A minibinder against a SEC-C domain-containing protein from Vibrio

The surface covered by this binder ran from an exposed strand of the target, across a group of polar loops, and along a helical face. The target was a SEC-C domain-containing protein from Vibrio, and the binder was a miniprotein of 69 residues.

Target sequence: MSLAGTPKEIDEVVMAFCNEVVAGSNPYYVNVLPDSWAKPNECFPNVARKVESEQGNIVYGWQVWVWPDIFIEAEFHAIWQSPTGEFIDITPKQCKSSNILFIPAPELKYHGTDVDNIRKSLSQNKLVDDFILLSMCRFQLLSAGTNADSRKVRVSEHELLALTQLHQMVFQMLKDEKTSNAQCLCGSGSKFKHCHKKHVQQAAKHYGVAI

Starting binder: DDPVIEFDRRFDSFDYDRFIVAFLIARFLNPDITVDEAERVWEARDAWRAAIDEDDWKRFLRSFGFRLR

Structure prediction before any mutation:
């Protein structure tokens, strides 16, 4: 989580990914200048309130995140365009980045339903694929439990915990620069590929996700 | 019993994954913590970091059978 951030530059890899997300995309950097009242993880209501009070426009698109050499990710996002035409991201970030890389997608609109991130591995390490699959599984679990009107999520604590435990095992192995050939963190003495890898496969099947 | 939890779904899912993990760790450390309390700690960031350090994280993982040094 803290290892991912704004791409340092729009190199060939980043640009190729941006074009996969939006054909003919025109990505650009946007400064993060949070308003004092803006809530983290609430970009759509934040920008809606900003437009209501200060005019301007909502600009929909994708925020690009990269964990260098591991994976790249696009998250559905909204920024504010001021009445004078400046683009500003008013939503606070936990990582305290001063900017984001943004792909505008003006044909996209937020309709009250969640959209999963678009993710791509930048590595031949198969643990990265497992990490992406588990991210997709969690999105499916949360979406199945989400009431569209209230936006309340109701989920089994045990189910969410089991996915989270497995997701964090894979994350810790990636952080430690391990592969599927490394010893599983469960302490069985077996390699991950012969131990908890099967639980990733079972989860992907159960939630109907694939890369 | 299979306990159910309820919380507000957030829009920026990358940072939201970190909230889910932090909430589960906070709940492990204090089973009576509510979603609203965990969200206020999350929004306060400095207090959230103080509640989830390296040793608490390792203890959380060990409680699910992970063997860590």
């Amino acid at each position: 989580m803290s290892l991912a951030g704004t791409p340092k530059e729009i190199d060939e890899v980043v640009m190729a990914f941006c074009n996969e997300v939006v054909a003919g995309s025109n990505p650009y950097y946007v400064n993060v200048l949070p308003d004092s009242w803006a809530k983290p993880n609430e970009c759509f209501p934040n920008v809606a309130r900003k437009v209501e009070s200060e005019q301007g426009n909502i600009v929909y698109g994708w925020q690009v995140w990269v964990w260098p050499d591991i994976f790249i990710e696009a998250e559905f996002h909204a920024i504010w365009q001021s009445p004078t035409g400046e683009f500003i991201d008013i939503t606070p970030k936990q990582c305290k980045s001063s900017n984001i890389l943004f792909i505008p997608a003006p044909e996209l609109k937020y309709h009250g339903t969640d959209v999963d991130n678009i993710r791509k591995s930048l590595s031949q390490n198969k643990l990265v694929d497992d990490f992406i699959l588990l991210s997709m599984c969690r999105f499916q679990l949360l979406s199945a439990g989400t009431n569209a009107d209230s936006r309340k999520v109701r989920v089994s604590e045990h189910e969410l915990l089991a996915l989270t435990q497995l997701h964090q095992m894979v994350f810790q192995m990636l952080k430690d620069e391990k592969t599927s050939n490394a010893q599983c963190l469960c302490g069985s003495g077996s390699k991950f590929k012969h131990c908890h890898k099967k639980h990733v496969q079972q989860a992907a099947k159960h939630y109907g996700v694939a890369i | 019993d299979d306990p159910v939890i309820e919380f507000d779904r957030r829009f920026d899912s990358f940072d939201y994954d970190r909230f889910i993990v932090a909430f589960l760790i906070a709940r492990f450390l204090n089973p009576d913590i509510t979603v609203d309390e965990a969200e206020r700690v999350w929004e306060a960031r400095d207090a959230w970091r103080a509640a989830i350090d390296e040793d608490d994280w390792k203890r959380f993982l060990r409680s699910f059978g992970f063997r860590l040094r």

At the start, the binder's first strand paired with target residues V153 to E157. The following loop lay near target N41 and R151, while the binder's first and third helices met the target's helical face around L161 and Q168. Each trial mutated the running best, initially the starting design, and was compared with it. All structures and outcomes described here were computed, with the designs judged at their predicted interfaces, and none was measured.

Trial 1. The mutations D8F/D12G/R67L ranked worse and were set aside. Binder D8, on the first strand, had formed a salt bridge with target K152. In the binder's loops, D12 had hydrogen-bonded to the backbone of target N41, and R67 had paired its backbone with that of target L185. The variant could not be placed reliably on the target, so its contacts were unknown. Three charged side chains had gone at once, and glycine may have loosened its loop, but no single cause could be identified.

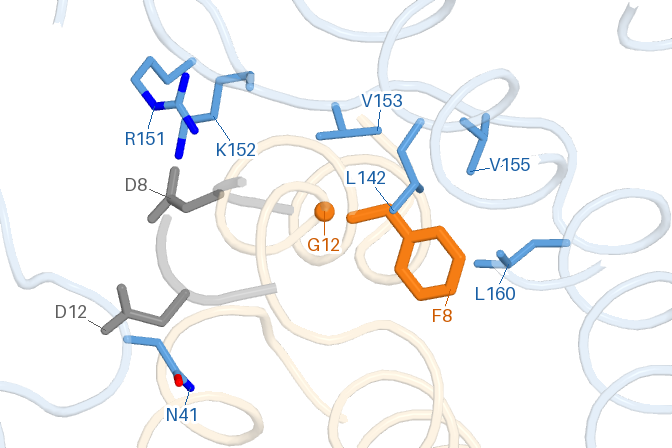
D12G and D8F laid onto the earlier design's pose near target N41 and K152, with old side chains in gray, new ones in orange and target residues in blue. Throughout, dashed lines are the polar contacts of just the one model drawn; a bond that most other predictions lack is treated as absent in the text.

Trial 2. With I5Q/V21T, the design was predicted to bind worse, and the starting sequence stayed in place. Binder I5, on the first strand, had rested against target V155 and E157, and V21, in the first helix, against target Q168. No dependable binding geometry emerged for the variant. Both mutations put polar groups where hydrocarbon had met the target, which may have made these surfaces costlier to bury.

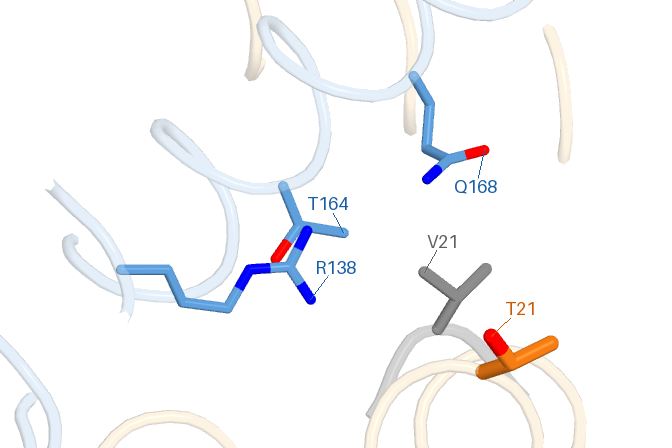
V21T laid onto the earlier design's pose, beside target R138, T164 and Q168.

Trial 3. The combination F7L/F11Y/D17E ranked better and became the running best. On the binder's strand, L7 kept the backbone hydrogen bond to target V153, although the phenylalanine's packing against L142 and V153 was lost. In the loop, binder Y11 stayed against target F44, Y110 and R151 and added a hydrogen bond to Y110, while drawing away from E42 and P45. In the first helix, binder E17 preserved the salt bridge with target R138 and also lay against that residue, as its longer side chain allowed. Elsewhere, binder F60 and S63 gained hydrogen bonds to target Q165, and binder R9 lost one to target S143. The tyrosine hydroxyl and the longer acid were both plausible contributors, but neither was tested alone.

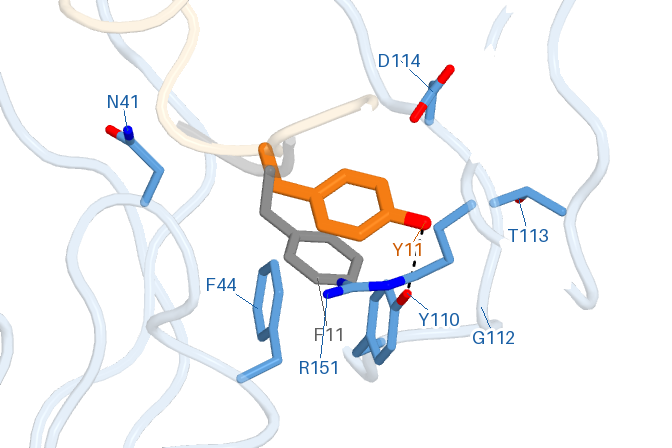
F11Y among target N41, F44, Y110 and R151.

Trial 4. The single mutation R9L ranked far worse and was discarded. From the loop after the strand, binder R9 had formed a salt bridge with target D114 and lain along L142, T146 and V153, with its backbone bonded to R151. The leucine variant had no convincing placement. Arginine offers a long hydrocarbon stem with a charged tip, and this site probably needed both, whereas leucine supplied only a shorter nonpolar surface.

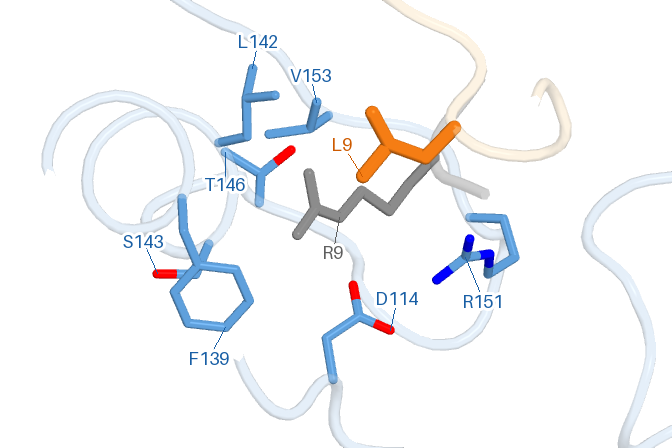
R9L surrounded by target D114, L142, T146, R151 and V153.

Trial 5. Predicted binding was far worse for E6R/S13K/F60H, which was not kept. On the binder's strand, E6 had formed a salt bridge with target R154, next to K152. Binder S13, in the first helix, had hydrogen-bonded to target E75 and N117, and F60, in the third, had covered target L161 and Q165. The variant's position on the target was uncertain. Arginine may have been repelled by its basic neighbors, lysine may have crowded the serine's site, and histidine may have been too polar beside the target's leucine.

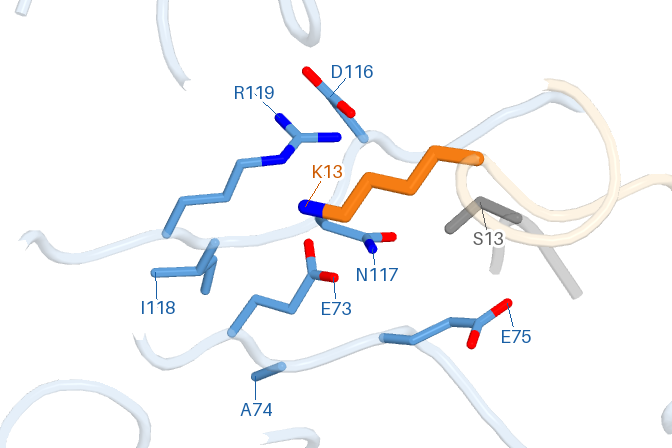
S13K laid onto the earlier design's pose, near target E73, E75 and N117.

Trial 6. I25F, in the binder's first helix, ranked better and was carried forward. The isoleucine had only grazed target M1, and the phenylalanine made no consistent contact with the target. Binder D12 lost its hydrogen bond to the backbone of target N41, and binder F66 lost contact with target A162. These contacts did not explain the gain, although an effect on the binder's own packing was possible.

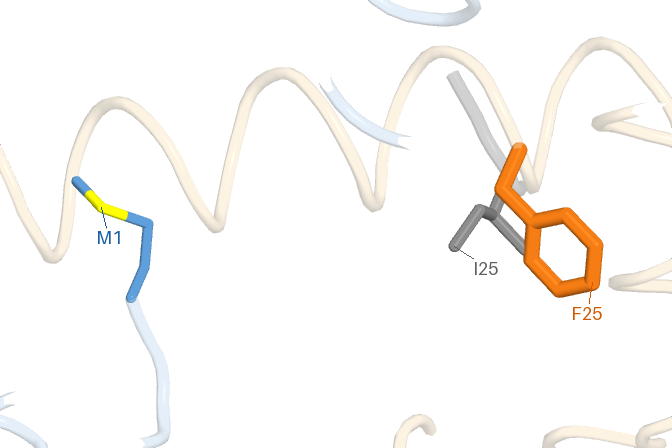
I25F shown with target M1.

Trial 7. Y11W/F60V/L68F ranked far worse, leaving the running best unchanged. In that design, the binder's loop residue Y11 sat among target E42, F44, P45, Y110 and R151. Binder F60 lay on target L161 and Q165, and L68, in the tail, on target A203, H206 and Y207. The prediction gave no trustworthy arrangement for the variant. Tryptophan and phenylalanine may have been too bulky for their sites, or valine too small to replace a ring, and the trial could not separate these possibilities.

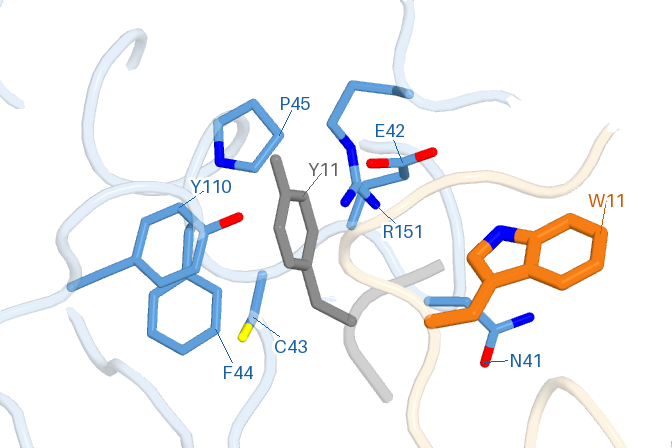
Y11W laid onto the earlier design's pose, among target E42, F44, P45, Y110 and R151.

Trial 8. On its own, R27H was predicted to bind worse and was dropped. Binder R27, in the first helix, had formed a salt bridge with target E157, which the histidine scarcely reached. Nearby, binder D2 and P3 lost contacts with target H158. New packing appeared, including binder P3 against target E157 and binder F66 against target A162, but evidently did not compensate. Histidine is shorter than arginine and mostly neutral, so the position appeared to need reach and positive charge.

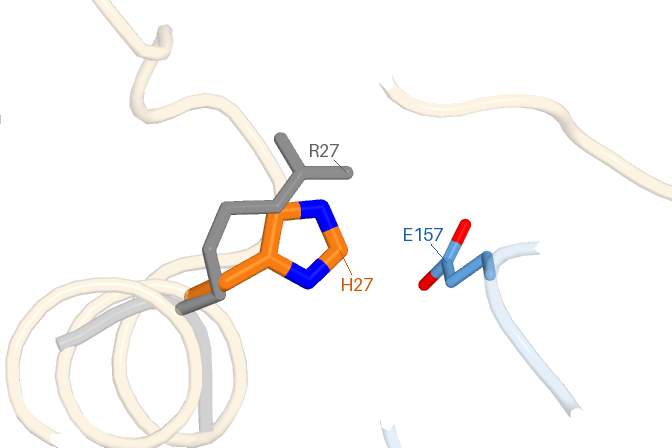
R27H beside target E157.

Trial 9. Another single mutation, D8L, ranked far worse and was not retained. The aspartate on the binder's strand had formed a salt bridge with target K152, and the leucine variant could not be docked with any certainty. Together with D8F in trial 1, this suggested that a nonpolar side chain was poorly suited to these charged surroundings.

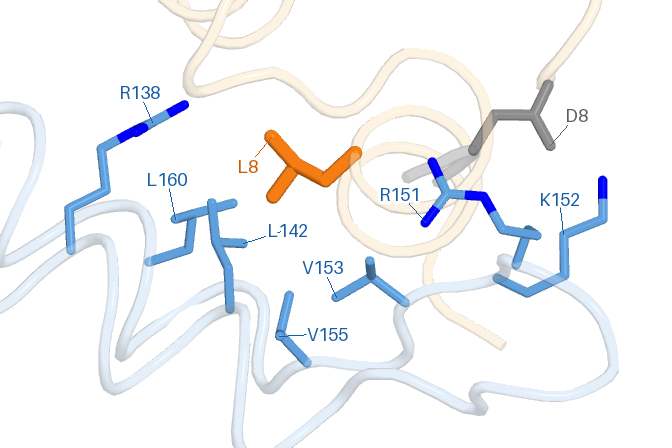
D8L laid onto the earlier design's pose, near target R151, K152 and V153.

Trial 10. The first-helix mutations S13T/F14W/E17L ranked far worse, and the running best stood. Binder T13 still touched target E75 and hydrogen-bonded to N41, but lacked the serine's bonds to E75 and N117. Binder W14 kept the phenylalanine's contact with target W65, spread onto A4, F71 and F131, and hydrogen-bonded to E73. Binder L17 remained against target R138 but lost the glutamate's hydrogen bond to H167. Binder R9 also lost a backbone hydrogen bond to target R151. The wider aromatic contact apparently could not make up for the disturbed polar interactions.

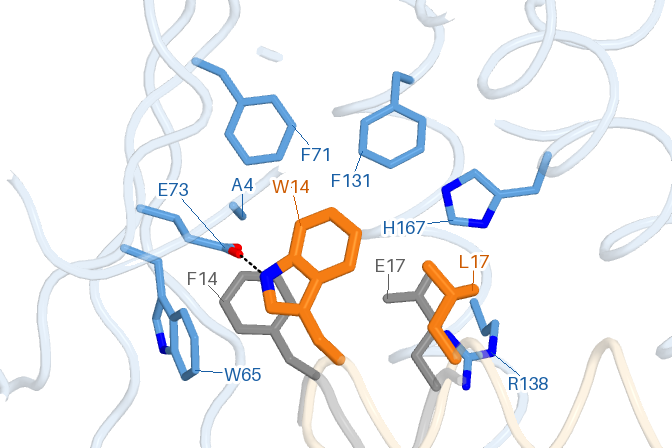
F14W and E17L with target W65, F71, E73, F131, R138 and H167.

Trial 11. D12E/D15P/E17K was predicted to bind worse and was left behind. In the binder's loop, D12 had lain by target N41 and C43 and hydrogen-bonded to H77. E12 instead sat against target L142 and V153, bonded to T146 and close to the like charge of D114. In the first helix, binder P15 kept the contact with target Q94 and added N41, while K17 stayed against target R138 but brought its positive charge near R119. Binder D8 lost its salt bridge to target K152, and binder R9 lost some contact with target D114 and R151. A displaced loop and charge repulsion were both reasonable explanations.

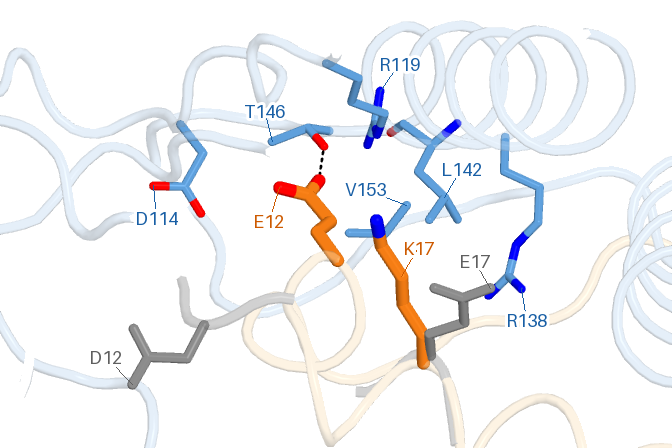
D12E and E17K near target D114, R119, R138 and L142, with the old binder laid onto the new pose.

Trial 12. The design carrying Y11L/V21L/R62N ranked far worse and went no further. In the loop, binder L11 retained the backbone bond to target N41 and the contacts with F44 and Y110, but no longer reached E42, P45 or R151. Binder L21 met target Q168 much as valine had. In the third helix, binder R62 had touched target C186, whereas N62 found no regular partner. The smaller side chains at 11 and 62 probably left part of the surface uncovered.

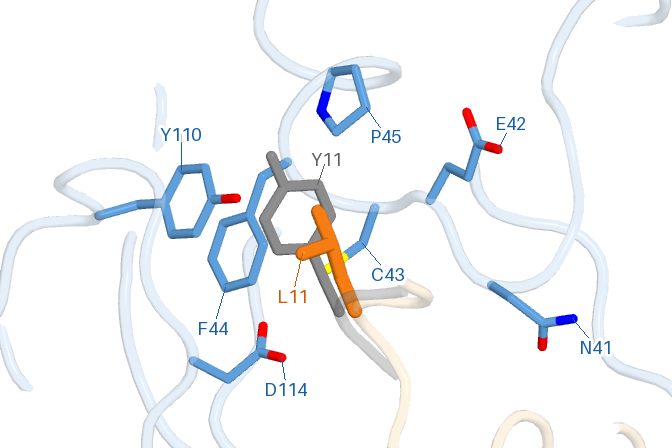
Y11L among target N41, E42, F44, P45 and Y110.

Trial 13. L24M ranked about the same, so leucine was retained. From the binder's first helix, both side chains lay against target L160, L161 and T164. Elsewhere, binder R45 lost a hydrogen bond to target Q94. This largely nonpolar patch seemed to accept either of two hydrophobic residues of similar size.

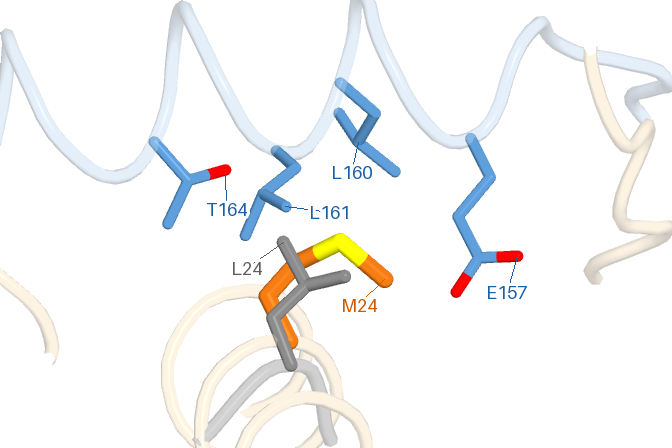
L24M against target L160, L161 and T164.

Trial 14. For E6Q/S13T/R27L, predicted binding was far worse, and the mutations were discarded. The binder's strand residue E6 had formed a salt bridge with target R154. In the first helix, binder S13 had bonded to target E75 and N117, and binder R27 had paired with target E157. No reliable complex was obtained. The result was consistent with the earlier setbacks involving S13T and R27H, but it did not establish a cost for any one mutation.

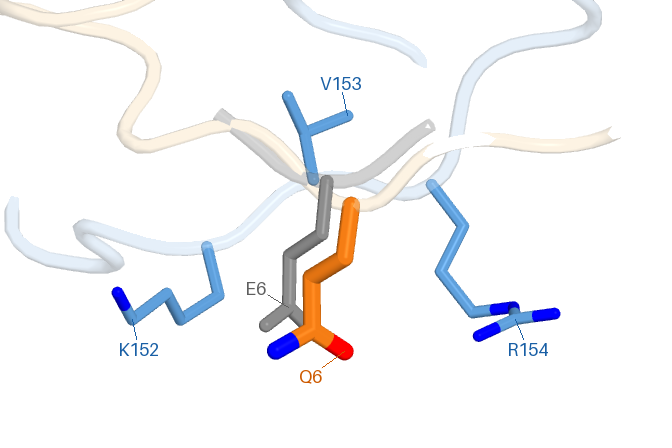
E6Q beside target K152, V153 and R154.

Trial 15. D8R/F14R ranked better and became the running best. On the strand, binder R8 exchanged the aspartate's salt bridge with target K152 for one with target E42. In the first helix, binder R14 kept the contact with target W65 and formed a salt bridge with E73, which phenylalanine had merely touched. Binder R18 and F66 gained contacts with target Q94 and A162, respectively, while binder R9 lost some with target D114 and R151. Both arginines found acidic partners, so their shares of the gain were unresolved. The K152 salt bridge was evidently dispensable, at least with these new pairings present.

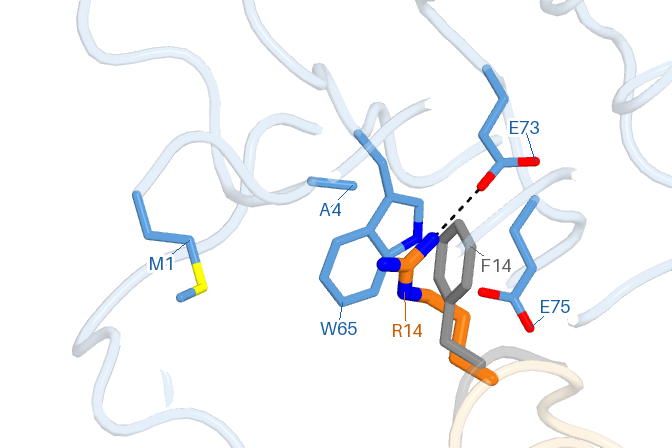
F14R with target A4, W65, E73 and E75.

Trial 16. With P3D/E6Q/Y16Q, the design was predicted to bind better, and all three mutations were kept. Just before the strand, binder D3 preserved the proline's backbone bond to target E157 and added hydrogen bonds to S156 and H158, where binder D2 gave up contacts. Binder Q6 still touched target K152 but left R154, and Q16, in the first helix, lay against target L142 as tyrosine had. Binder R9 regained contacts with target D114, S143 and R151, while binder Y11 lost its backbone bond to target N41. The aspartate's hydrogen bonds were a plausible source of the gain, though it was not tested alone. The presence of E6Q here suggested that it had not been the main problem in trial 14.

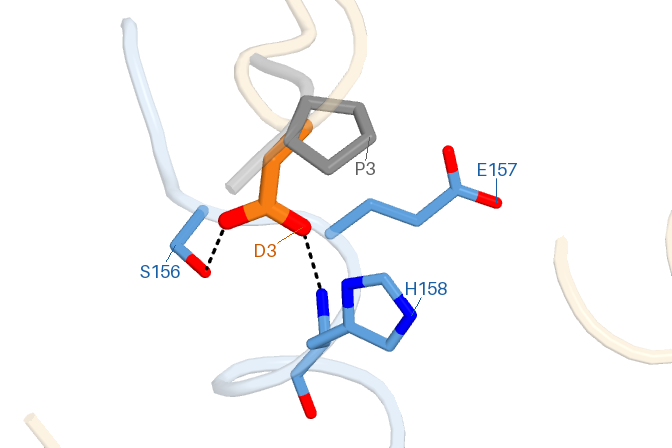
P3D beside target S156, E157 and H158.

The design from trial 16 was the best overall. It carried P3D/E6Q/F7L/D8R/F11Y/F14R/Y16Q/D17E/I25F, ranked far better than the start, and had a confidently predicted interface.

Final binder: DDDVIQLRRRYDSRDQERFIVAFLFARFLNPDITVDEAERVWEARDAWRAAIDEDDWKRFLRSFGFRLR

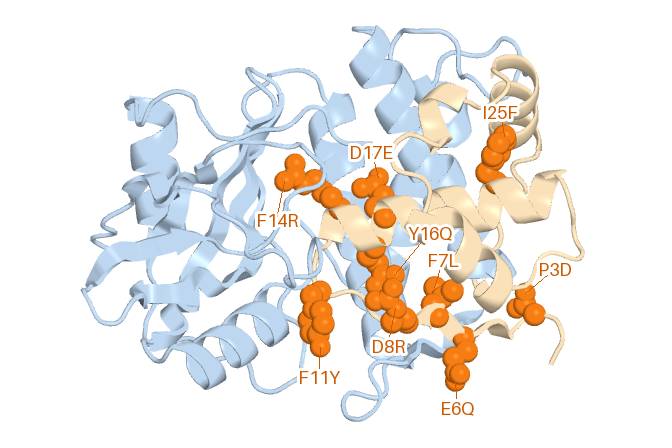
The whole final complex, with the target in pale blue, the binder in pale orange and the side chains that differ from the start as orange spheres.

The predictions favored a binder that paired its backbone with the target's exposed strand, through positions 5 and 7, and placed well-matched charges around it. The clearest side-chain preferences, each tested by a single mutation, were for arginine at binder position 9 against target D114, arginine at 27 against target E157, and a charged residue over leucine at 8. At 8, aspartate paired with target K152 and arginine with target E42.

Evidence from combined mutations also favored a hydrogen-bonding aspartate at binder position 3 beside target S156 and H158, a tyrosine-sized ring at 11 against target F44 and Y110, a small serine at 13 for target E75 and N117, arginine at 14 beside target W65, and glutamate at 17 for target R138. The target's helical face was covered by the binder's hydrophobic I20, L24, F60, F64, F66 and L68, with methionine tolerated at 24. Phenylalanine was preferred at 25 for reasons the contacts did not reveal. The predictions argued against nonpolar replacements at the charged binder positions 8, 9 and 17 and, more tentatively, against enlarging S13, shrinking the rings at 11 and 60, or placing a positive charge at 17 beside the target's arginines.